The target was a chalcone isomerase-like protein from Chromobacteriaceae, possibly a single domain of the full protein. Its binding site was a mostly helical surface, and the binder was a 75-residue minibinder.

Target sequence: MAASAEINDGESFERQQYIDHQTVTLHGVGKRTFLFFDIYAAGFYGNVPPAENKFVLAKMAPCMIELHLLRTVSANELMHTLSGAFRRNSSEKTLLALANKIQALQGMIERTGTLNTGDIVQISFNGKGTAIALNGKPLGPLIDGYSFAEMIFAIWLGDNPIDTALKQHLLYG

Starting binder sequence: SSREEEQARDQPEHDRLFELLFGVRRRGNPEIAAIAAGLTDEEKDRIFWRIIELAAKKKRAEEEEEEEDDDEDEQ

Predicted structure:
């Protein structure tokens, strides 16, 4: 087994993950903190060379963001976060064009409900579609398309990321 | 026809919510700008998700309309 990468407080991430039949390698890990709370630890996996602070999904697929929840996050908190992140990183035209796919994501969140401390969420793009899994179980069918995947990964890696320091840690380790 | 009636009801709501949240005409309409300035984060979230709901519903209706047109052309 490949050695795990650790971050503060003992969270560990496997050095390799699998997307379909392909191995992806851990590029970096970091924590999302808000006020006095650690929200989750995150790891970014992909086949991108280290050195660039620029995310280009077409060059970095297949790729994965893995979240290790450090506190409870309600469905409402998730919906709030997504609403803000999507509006910051995507044009109105893109959001309307992807409305069916965004609604599919909303349905996954509503059916799942609250995420708890210790939950692991994996968001992966295999080159054709986006898969979302909770504790190893898919939350629904693949959500097709490059544009949707780009919108999702932009939450952490886009020009207006949810956390600038986290983006740096995900891309550089 | 039911889909057309549903879209006719939904489109004015969609257009109003879209302008409130994304502000395309907000600066040229002082009433809309005043309302938008008073929106809480919770209200913005509800508007966003309602816009998504209406847009997704419209796309499904357009896809069904295209299928009906194709069937009619074969007859």
């Amino acid at each position: 087994m490949a050695a795990s990468a650790e971050i503060n407080d003992g969270e560990s991430f496997e050095r390799q993950q699998y997307i379909d039949h392909q191995t992806v390698t851990l590029h970096g890990v970091g924590k999302r903190t808000f006020l006095f709370f650690d929200i989750y630890a995150a790891g970014f996996y992909g086949n991108v060379p280290p050195a660039e602070n620029k995310f280009v999904l077409a060059k970095m697929a297949p790729c994965m963001i893995e979240l290790h929840l450090l506190r409870t996050v309600s469905a409402n908190e998730l919906m709030h976060t997504l609403s803000g992140a999507f509006r910051r990183n995507s044009s109105e035209k893109t959001l309307l064009a992807l409305a069916n796919k965004i609604q599919a994501l909303q349905g996954m969140i509503e059916r799942t409900g609250t995420l708890n401390t210790g939950d692991i969420v994996q968001i992966s793009f295999n080159g054709k579609g986006t898969a979302i899994a909770l504790n190893g179980k898919p939350l629904g069918p693949l959500i097709d398309g490059y544009s949707f995947a780009e919108m999702i990964f932009a939450i952490w890696l886009g020009d207006n990321p949810i956390d600038t320091a986290l983006k740096q840690h995900l891309l550089y380790g | 026809s039911s889909r057309e009636e549903e879209q006719a009801r939904d489109q004015p709501e969609h257009d109003r919510l879209f302008e409130l949240l994304f502000g395309v005409r907000r600066r040229g309409n002082p009433e809309i700008a005043a309302i938008a300035a008073g929106l809480t984060d919770e209200e913005k979230d509800r508007i966003f998700w309602r816009i998504i709901e209406l847009a997704a519903k419209k796309k499904r209706a357009e896809e069904e309309e295209e299928e009906e047109d194709d069937d009619e052309d074969e007859q």

The site ran from target M79 to Q106, mixing nonpolar residues such as F86, L95, L96, A99 and I102 with polar ones such as H80, R87, E92 and Q103. The starting binder met it with F18, L21 and F22 from helix 1, and with a face of helix 3 extending from D41 to R60.

All structures were computed, and effects on binding were estimated from the modelled interfaces rather than measured. Each trial was built on and compared with the template, meaning the best design up to that point.

## Trial 1: F48L+I52K+E53Q+A56H

F48L+I52K+E53Q+A56H, all in binder helix 3, was predicted to be severely damaging. In the template, F48 lay against target S83, F86 and R87, I52 against A99, I102 and Q103, and A56 against A99, N100 and Q103, while E53 only grazed Q103. The variant could not be placed reliably on the target. Losing an aromatic ring, putting a charge on a largely nonpolar patch and enlarging a small contact residue were all plausible causes, but could not be separated.

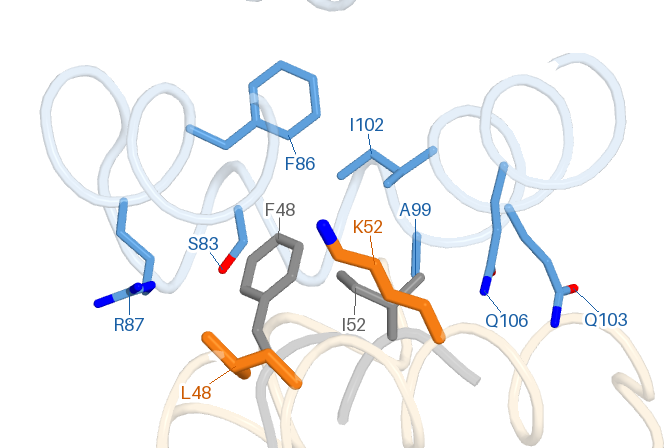
F48L and I52K overlaid on the template's pose, with old side chains in gray, new ones in orange, and target S83, F86, R87, A99, I102, Q103 and Q106 in blue. Each close-up shows one of several predicted models, with close polar atoms joined by dashes; a bond that most other predictions lack is treated as absent in the text.

## Trial 2: H14Y+L21D+F22R+A56Q

H14Y+L21D+F22R+A56Q gave a large predicted loss. In binder helix 1, L21 had rested on target R87, and F22 on R87, E92 and L95. That packing gave way to salt bridges, D21 with R87 and R22 with E92, while Y14 only brushed target L96, as histidine had. In helix 3, Q56 kept the alanine's neighbours.

Elsewhere, binder F18 lost target L96, K59 lost N100, and R60 lost its hydrogen bond to Q103. Complementary charges apparently did not make up for the lost packing. Arginine and glutamate have nonpolar stems, so a hydrophobic partner can suit them well.

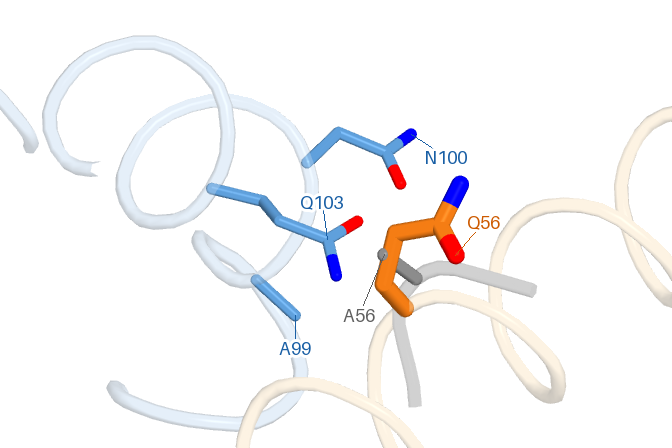
A56Q with target A99, N100 and Q103.

## Trial 3: D45E+F48E

With D45E+F48E in helix 3, predicted affinity decreased sharply. Binder D45 had sat against target H80 and hydrogen-bonded to H80 and S83, next to the surface covered by F48. No dependable binding pose emerged for the variant. The extra methylene at position 45 may have misplaced the carboxylate, and glutamate at 48 probably made a poor replacement for a ring against target F86.

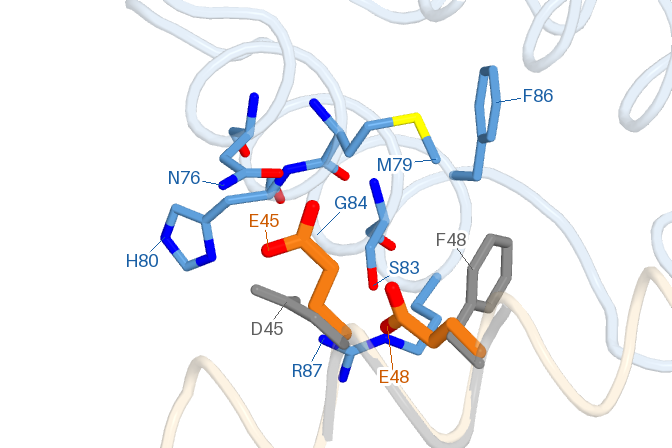
F48E and D45E overlaid on the template's pose, with target N76, M79, H80, S83, G84, F86 and R87.

## Trial 4: D45R+I52L

D45R+I52L was predicted to be strongly damaging. The binder's position became uncertain, so only the old contacts offered clues. Arginine put a long, positive side chain where a short acid had bonded to target H80 and S83, near the positive R87. Leucine kept position 52 hydrophobic but moved its branch point, possibly altering the fit against target A99 and I102. The charge reversal was the more drastic change, although neither was tested alone.

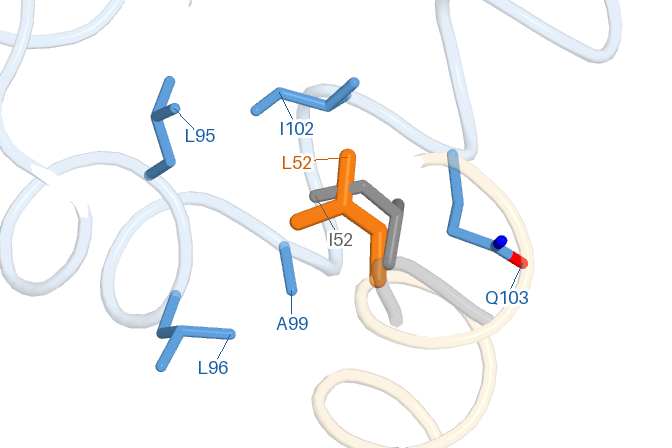
I52L with target L95, L96, A99, I102 and Q103.

## Trial 5: L21E+F48Y

L21E+F48Y produced a large predicted loss. Both original residues, one from each contacting helix of the binder, had leaned on target R87, and the variant had no trustworthy pose. As in trial 2, an acid at position 21 was part of an unfavourable combination, despite the arginine nearby. Tyrosine preserved the ring at 48, but its hydroxyl may have lacked room or a hydrogen-bond partner.

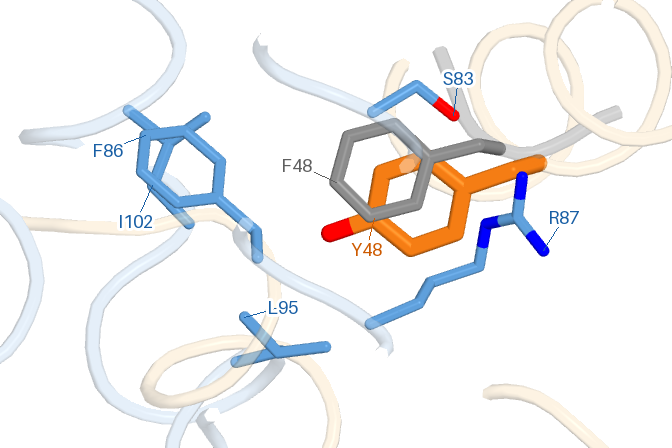
F48Y overlaid on the template's pose, with target S83, F86, R87, L95 and I102.

## Trial 6: F18H+I52E

For F18H+I52E, predicted affinity decreased steeply. Binder F18 had covered target E92 and L96, and I52 had covered A99, I102 and Q103. Both contacts became more polar, and the model no longer settled on a convincing complex. Position 52 had now received each sign of charge in a poorly performing variant, consistent with a cost for burying charge there, though other substitutions were present both times.

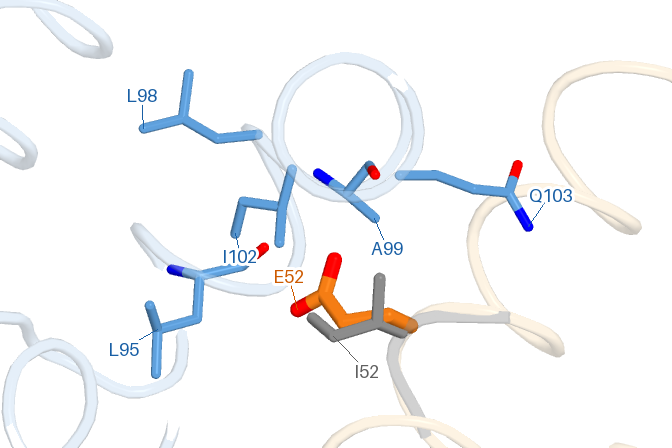
I52E overlaid on the template's pose, with target L95, L98, A99, I102 and Q103.

## Trial 7: R16Y+E31R+D41E+K59L

R16Y+E31R+D41E+K59L was predicted to be advantageous and became the template. Position 16 in helix 1 and position 31 in helix 2 had no consistent target contact before or after. In helix 3, D41 had rested against target H80, whereas E41 only skimmed H80 and R87. L59 lay against target N100, as lysine had.

Leucine may have supplied that packing without the cost of drawing a charge out of water. The contacts did not clearly explain the gain, however, and it belonged to the four substitutions together.

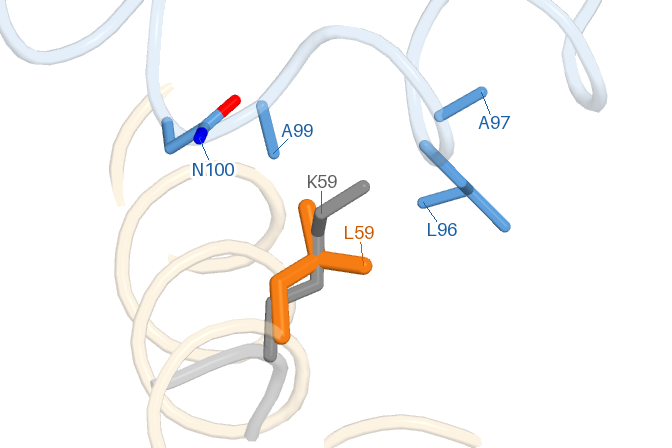
K59L with target L96, A97, A99 and N100.

## Trial 8: E41Q+A56L

E41Q+A56L led to a large predicted loss against the new template. Binder E41 had made only glancing contact with target H80 and R87, while A56 sat against A99, N100 and Q103. The variant's placement was unreliable. Histidine, glutamine and leucine at 56 had now all appeared in large losses, suggesting that the helices approached too closely there for a bigger side chain. Removing the negative charge near target R87 could also have contributed.

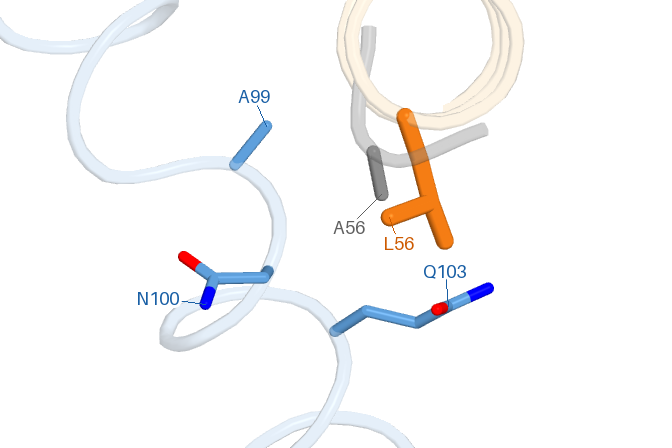
A56L with target A99, N100 and Q103.

## Trial 9: L21I+F22L

L21I+F22L in helix 1 was predicted to be damaging, though less so than the earlier losses. I21 stayed against target R87 and added a backbone hydrogen bond to it. L22 also kept R87, but no longer reached E92 or L95 as phenylalanine had.

Other contacts shifted: binder F18 picked up target L95, E41 formed a salt bridge with R87, and D15 came close to the like-charged E92. The reduced coverage at 22 and that repulsion may have outweighed the new interactions.

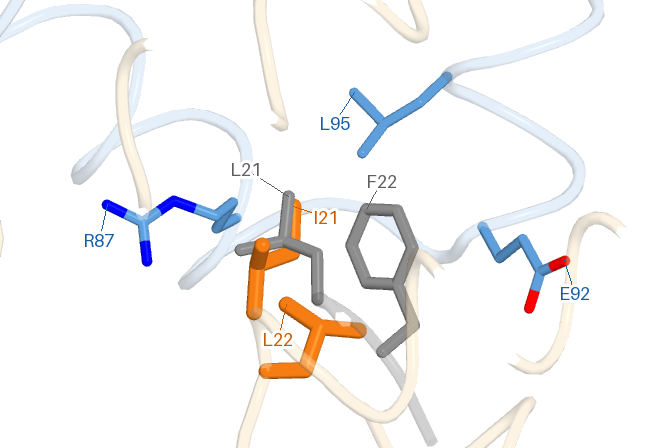
F22L and L21I with target R87, E92 and L95.

## Trial 10: P12R+F18L

With P12R+F18L, predicted affinity increased, and both helix 1 substitutions were carried forward. L18 met target E92 and L96 just as phenylalanine had, so this contact did not require a ring. Position 12 made no lasting contact in either form, but replacing proline restores a backbone hydrogen-bond donor and may have steadied the helix. Either that or a better fit of leucine could have accounted for the gain.

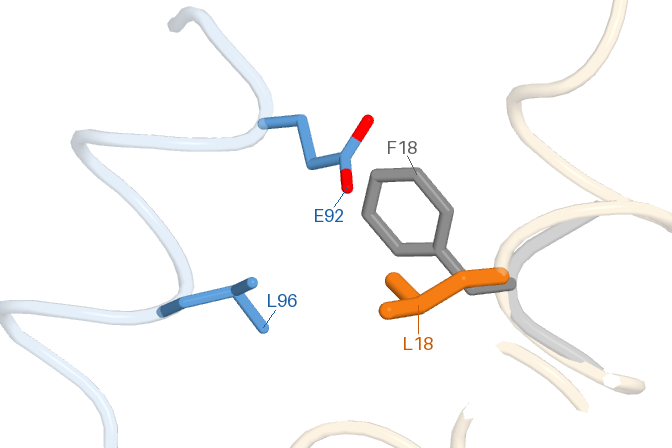
F18L with target E92 and L96.

## Trial 11: H14I+A55G

H14I+A55G gave a predicted gain and entered the template. Binder H14 in helix 1 had by now settled against target L96, and isoleucine kept that contact with a fully nonpolar side chain, plausibly a better match for leucine. In helix 3, position 55 only grazed target L96 and A99, whether alanine or glycine. Glycine usually destabilizes a helix, which made H14I the easier explanation, but their effects were not isolated.

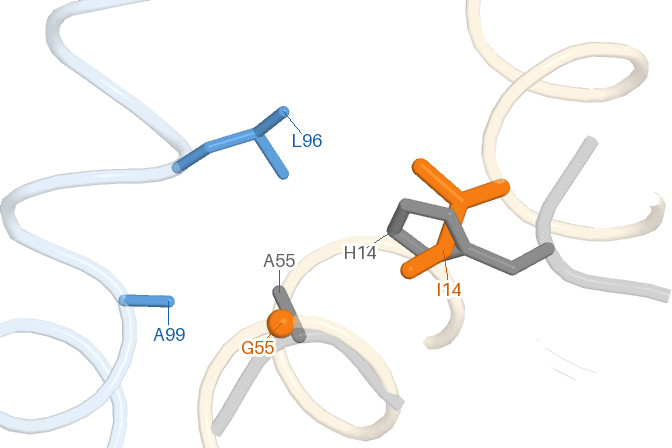
H14I and A55G with target L96 and A99.

## Trial 12: E65R+E74D

E65R+E74D was predicted to be tolerated, with no advantage, and the template was kept. Both positions lay in the acidic end of helix 3, and neither engaged the target consistently before or after. That probably explained why even a charge reversal made little difference.

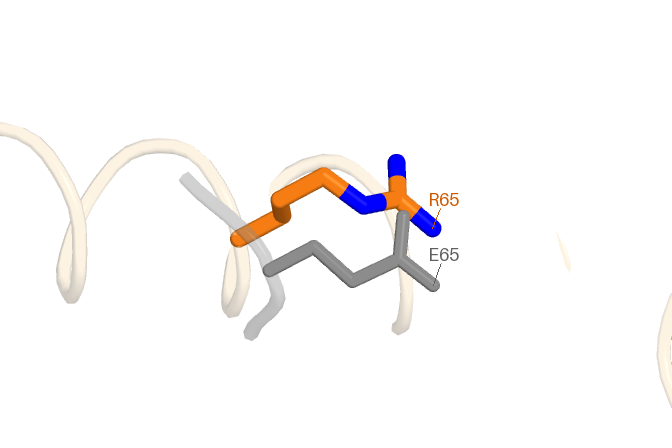
E65R, with no target residue near enough to show.

## Trial 13: S2T+E74D

S2T+E74D left predicted affinity essentially unchanged and was not adopted. These conservative substitutions sat at opposite ends of the binder sequence, where neither the old nor the new side chains held a target contact.

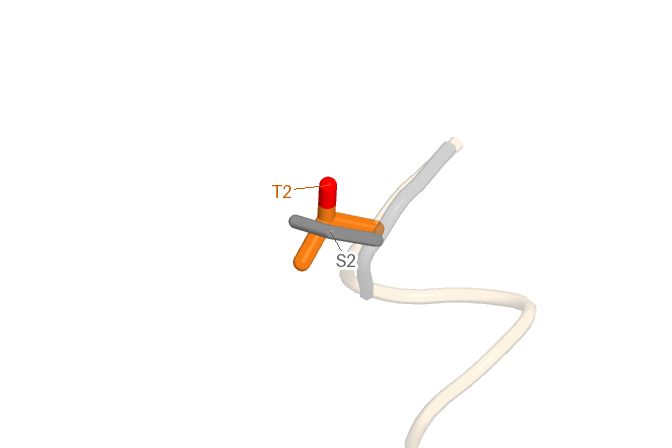
S2T, with no target residue in drawing range.

## Trial 14: E67A+D69G

E67A+D69G was neutral in the predictions, so the template stood. It removed two negative charges from the far end of helix 3, without making or breaking any stable contact with the target. Those acids appeared dispensable for the modelled interface.

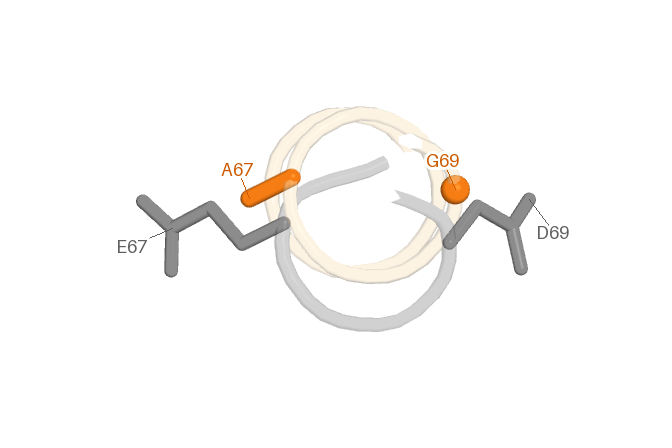
E67A and D69G, with no target residue close enough to appear.

## Trial 15: E19G+E74D

E19G+E74D brought neither a predicted gain nor a loss and was set aside. Neither position, 19 in helix 1 or 74 in helix 3, held the target directly. However, the salt bridge to target E92 passed from binder R26 to R25, which also lay against that glutamate. One arginine may have compensated for the other.

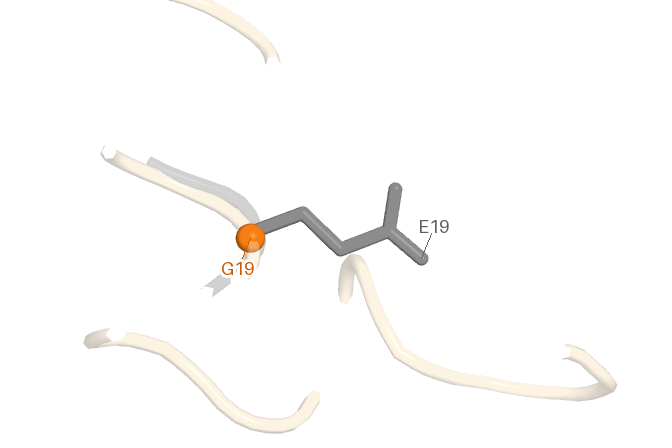
E19G, with no target residue nearby to draw.

## Trial 16: G23P+I51L

G23P+I51L was predicted to be tolerated but did not displace the template. In helix 3, L51 made fuller contact with target L96, which isoleucine had only brushed. Position 23 in helix 1 stayed off the interface. The added packing may have been worth little, or it may have been offset by backbone strain from proline.

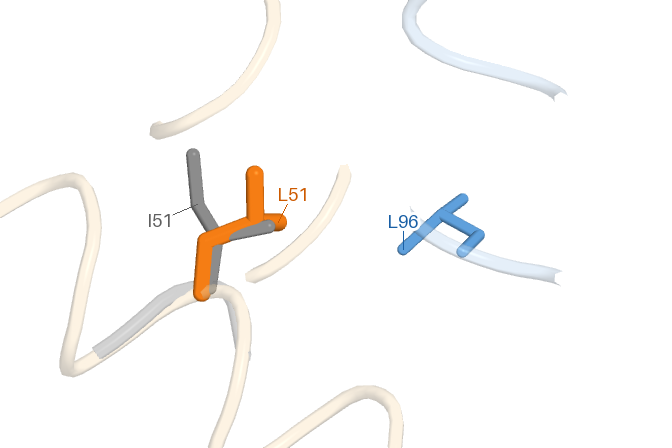
I51L with target L96.

## Trial 17: E4A+Q7R

After E4A+Q7R, predicted affinity stayed about level, and the template was retained. The substitutions made the start of helix 1 more positive, but neither position had a persistent target partner in either design, consistent with the lack of effect.

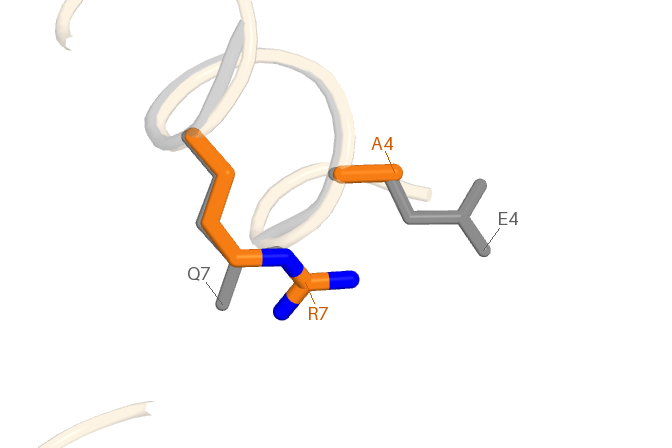
E4A and Q7R, with no target residue close enough to include.

## Trial 18: R31E+E53Y

R31E+E53Y was predicted to be neutral and was not carried forward. Position 31 in helix 2 returned to its original glutamate and remained off the interface, which suggested that arginine there was not essential to the gain in trial 7. In helix 3, Y53 only skimmed target Q103, like the glutamate before it, so the ring found no substantial new contact.

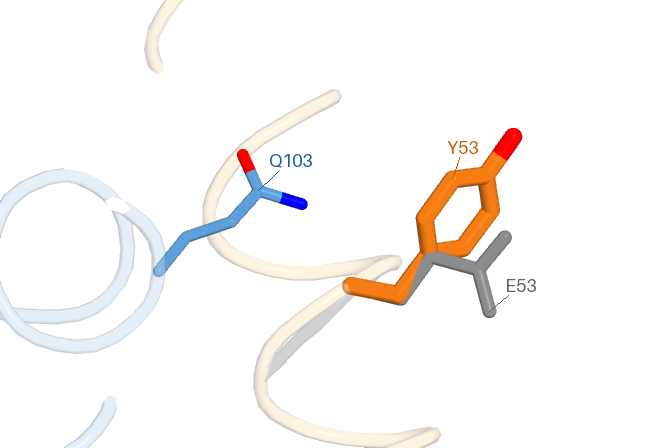
E53Y with target Q103.

## The final design and the target's preferences

The best design overall came from trial 11 and carried P12R+H14I+R16Y+F18L+E31R+D41E+A55G+K59L. It showed a large predicted gain over the start, and its interface was modelled with confidence.

Final binder sequence: SSREEEQARDQREIDYLLELLFGVRRRGNPRIAAIAAGLTEEEKDRIFWRIIELGAKKLRAEEEEEEEDDDEDEQ

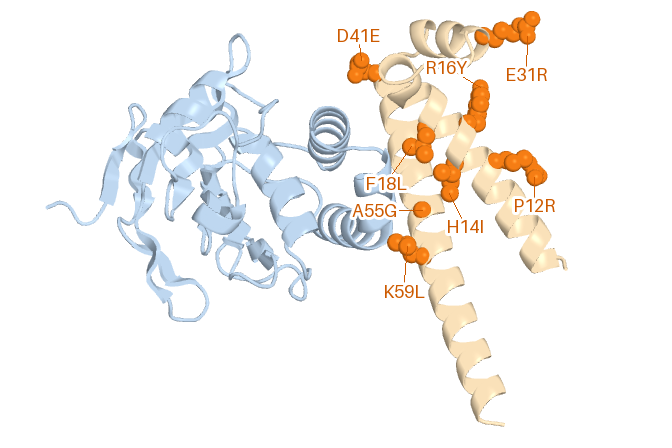
The whole final complex, with the target in pale blue, the binder in pale orange and side chains that differ from the start as orange spheres.

The predictions favored keeping the hydrophobic face of binder helix 3: phenylalanine at 48 against target S83, F86, R87 and L95, isoleucine at 52 against A99, I102 and Q103, and a small alanine at 56. Leucine at 59 extended this face to target N100. Binder W49 lay against target M79, L82, I102 and Q106 and hydrogen-bonded to the M79 backbone, so it looked central, although it was never varied. On helix 1, the favored combination was aliphatic residues at 14 and 18 over target L96, leucine at 21 on R87, and phenylalanine at 22 spanning R87, E92 and L95.

Polar contacts bordered this core. The short acid D45 on the binder hydrogen-bonded to target H80 and S83 and, like E41, formed a salt bridge with R87. Binder K44 rested on that same arginine and R25 bonded to its backbone, while R26 paired with target E92 and R60 bonded to Q103.

Because substitutions always came in groups, the preferences at individual positions remained inferences. Changes at the binder's ends made little difference. The predictions disfavored charges at 21, 22, 48 or 52, longer side chains at 45 and added bulk at 56, and favored tuning the nonpolar contacts around the core while leaving the core itself intact.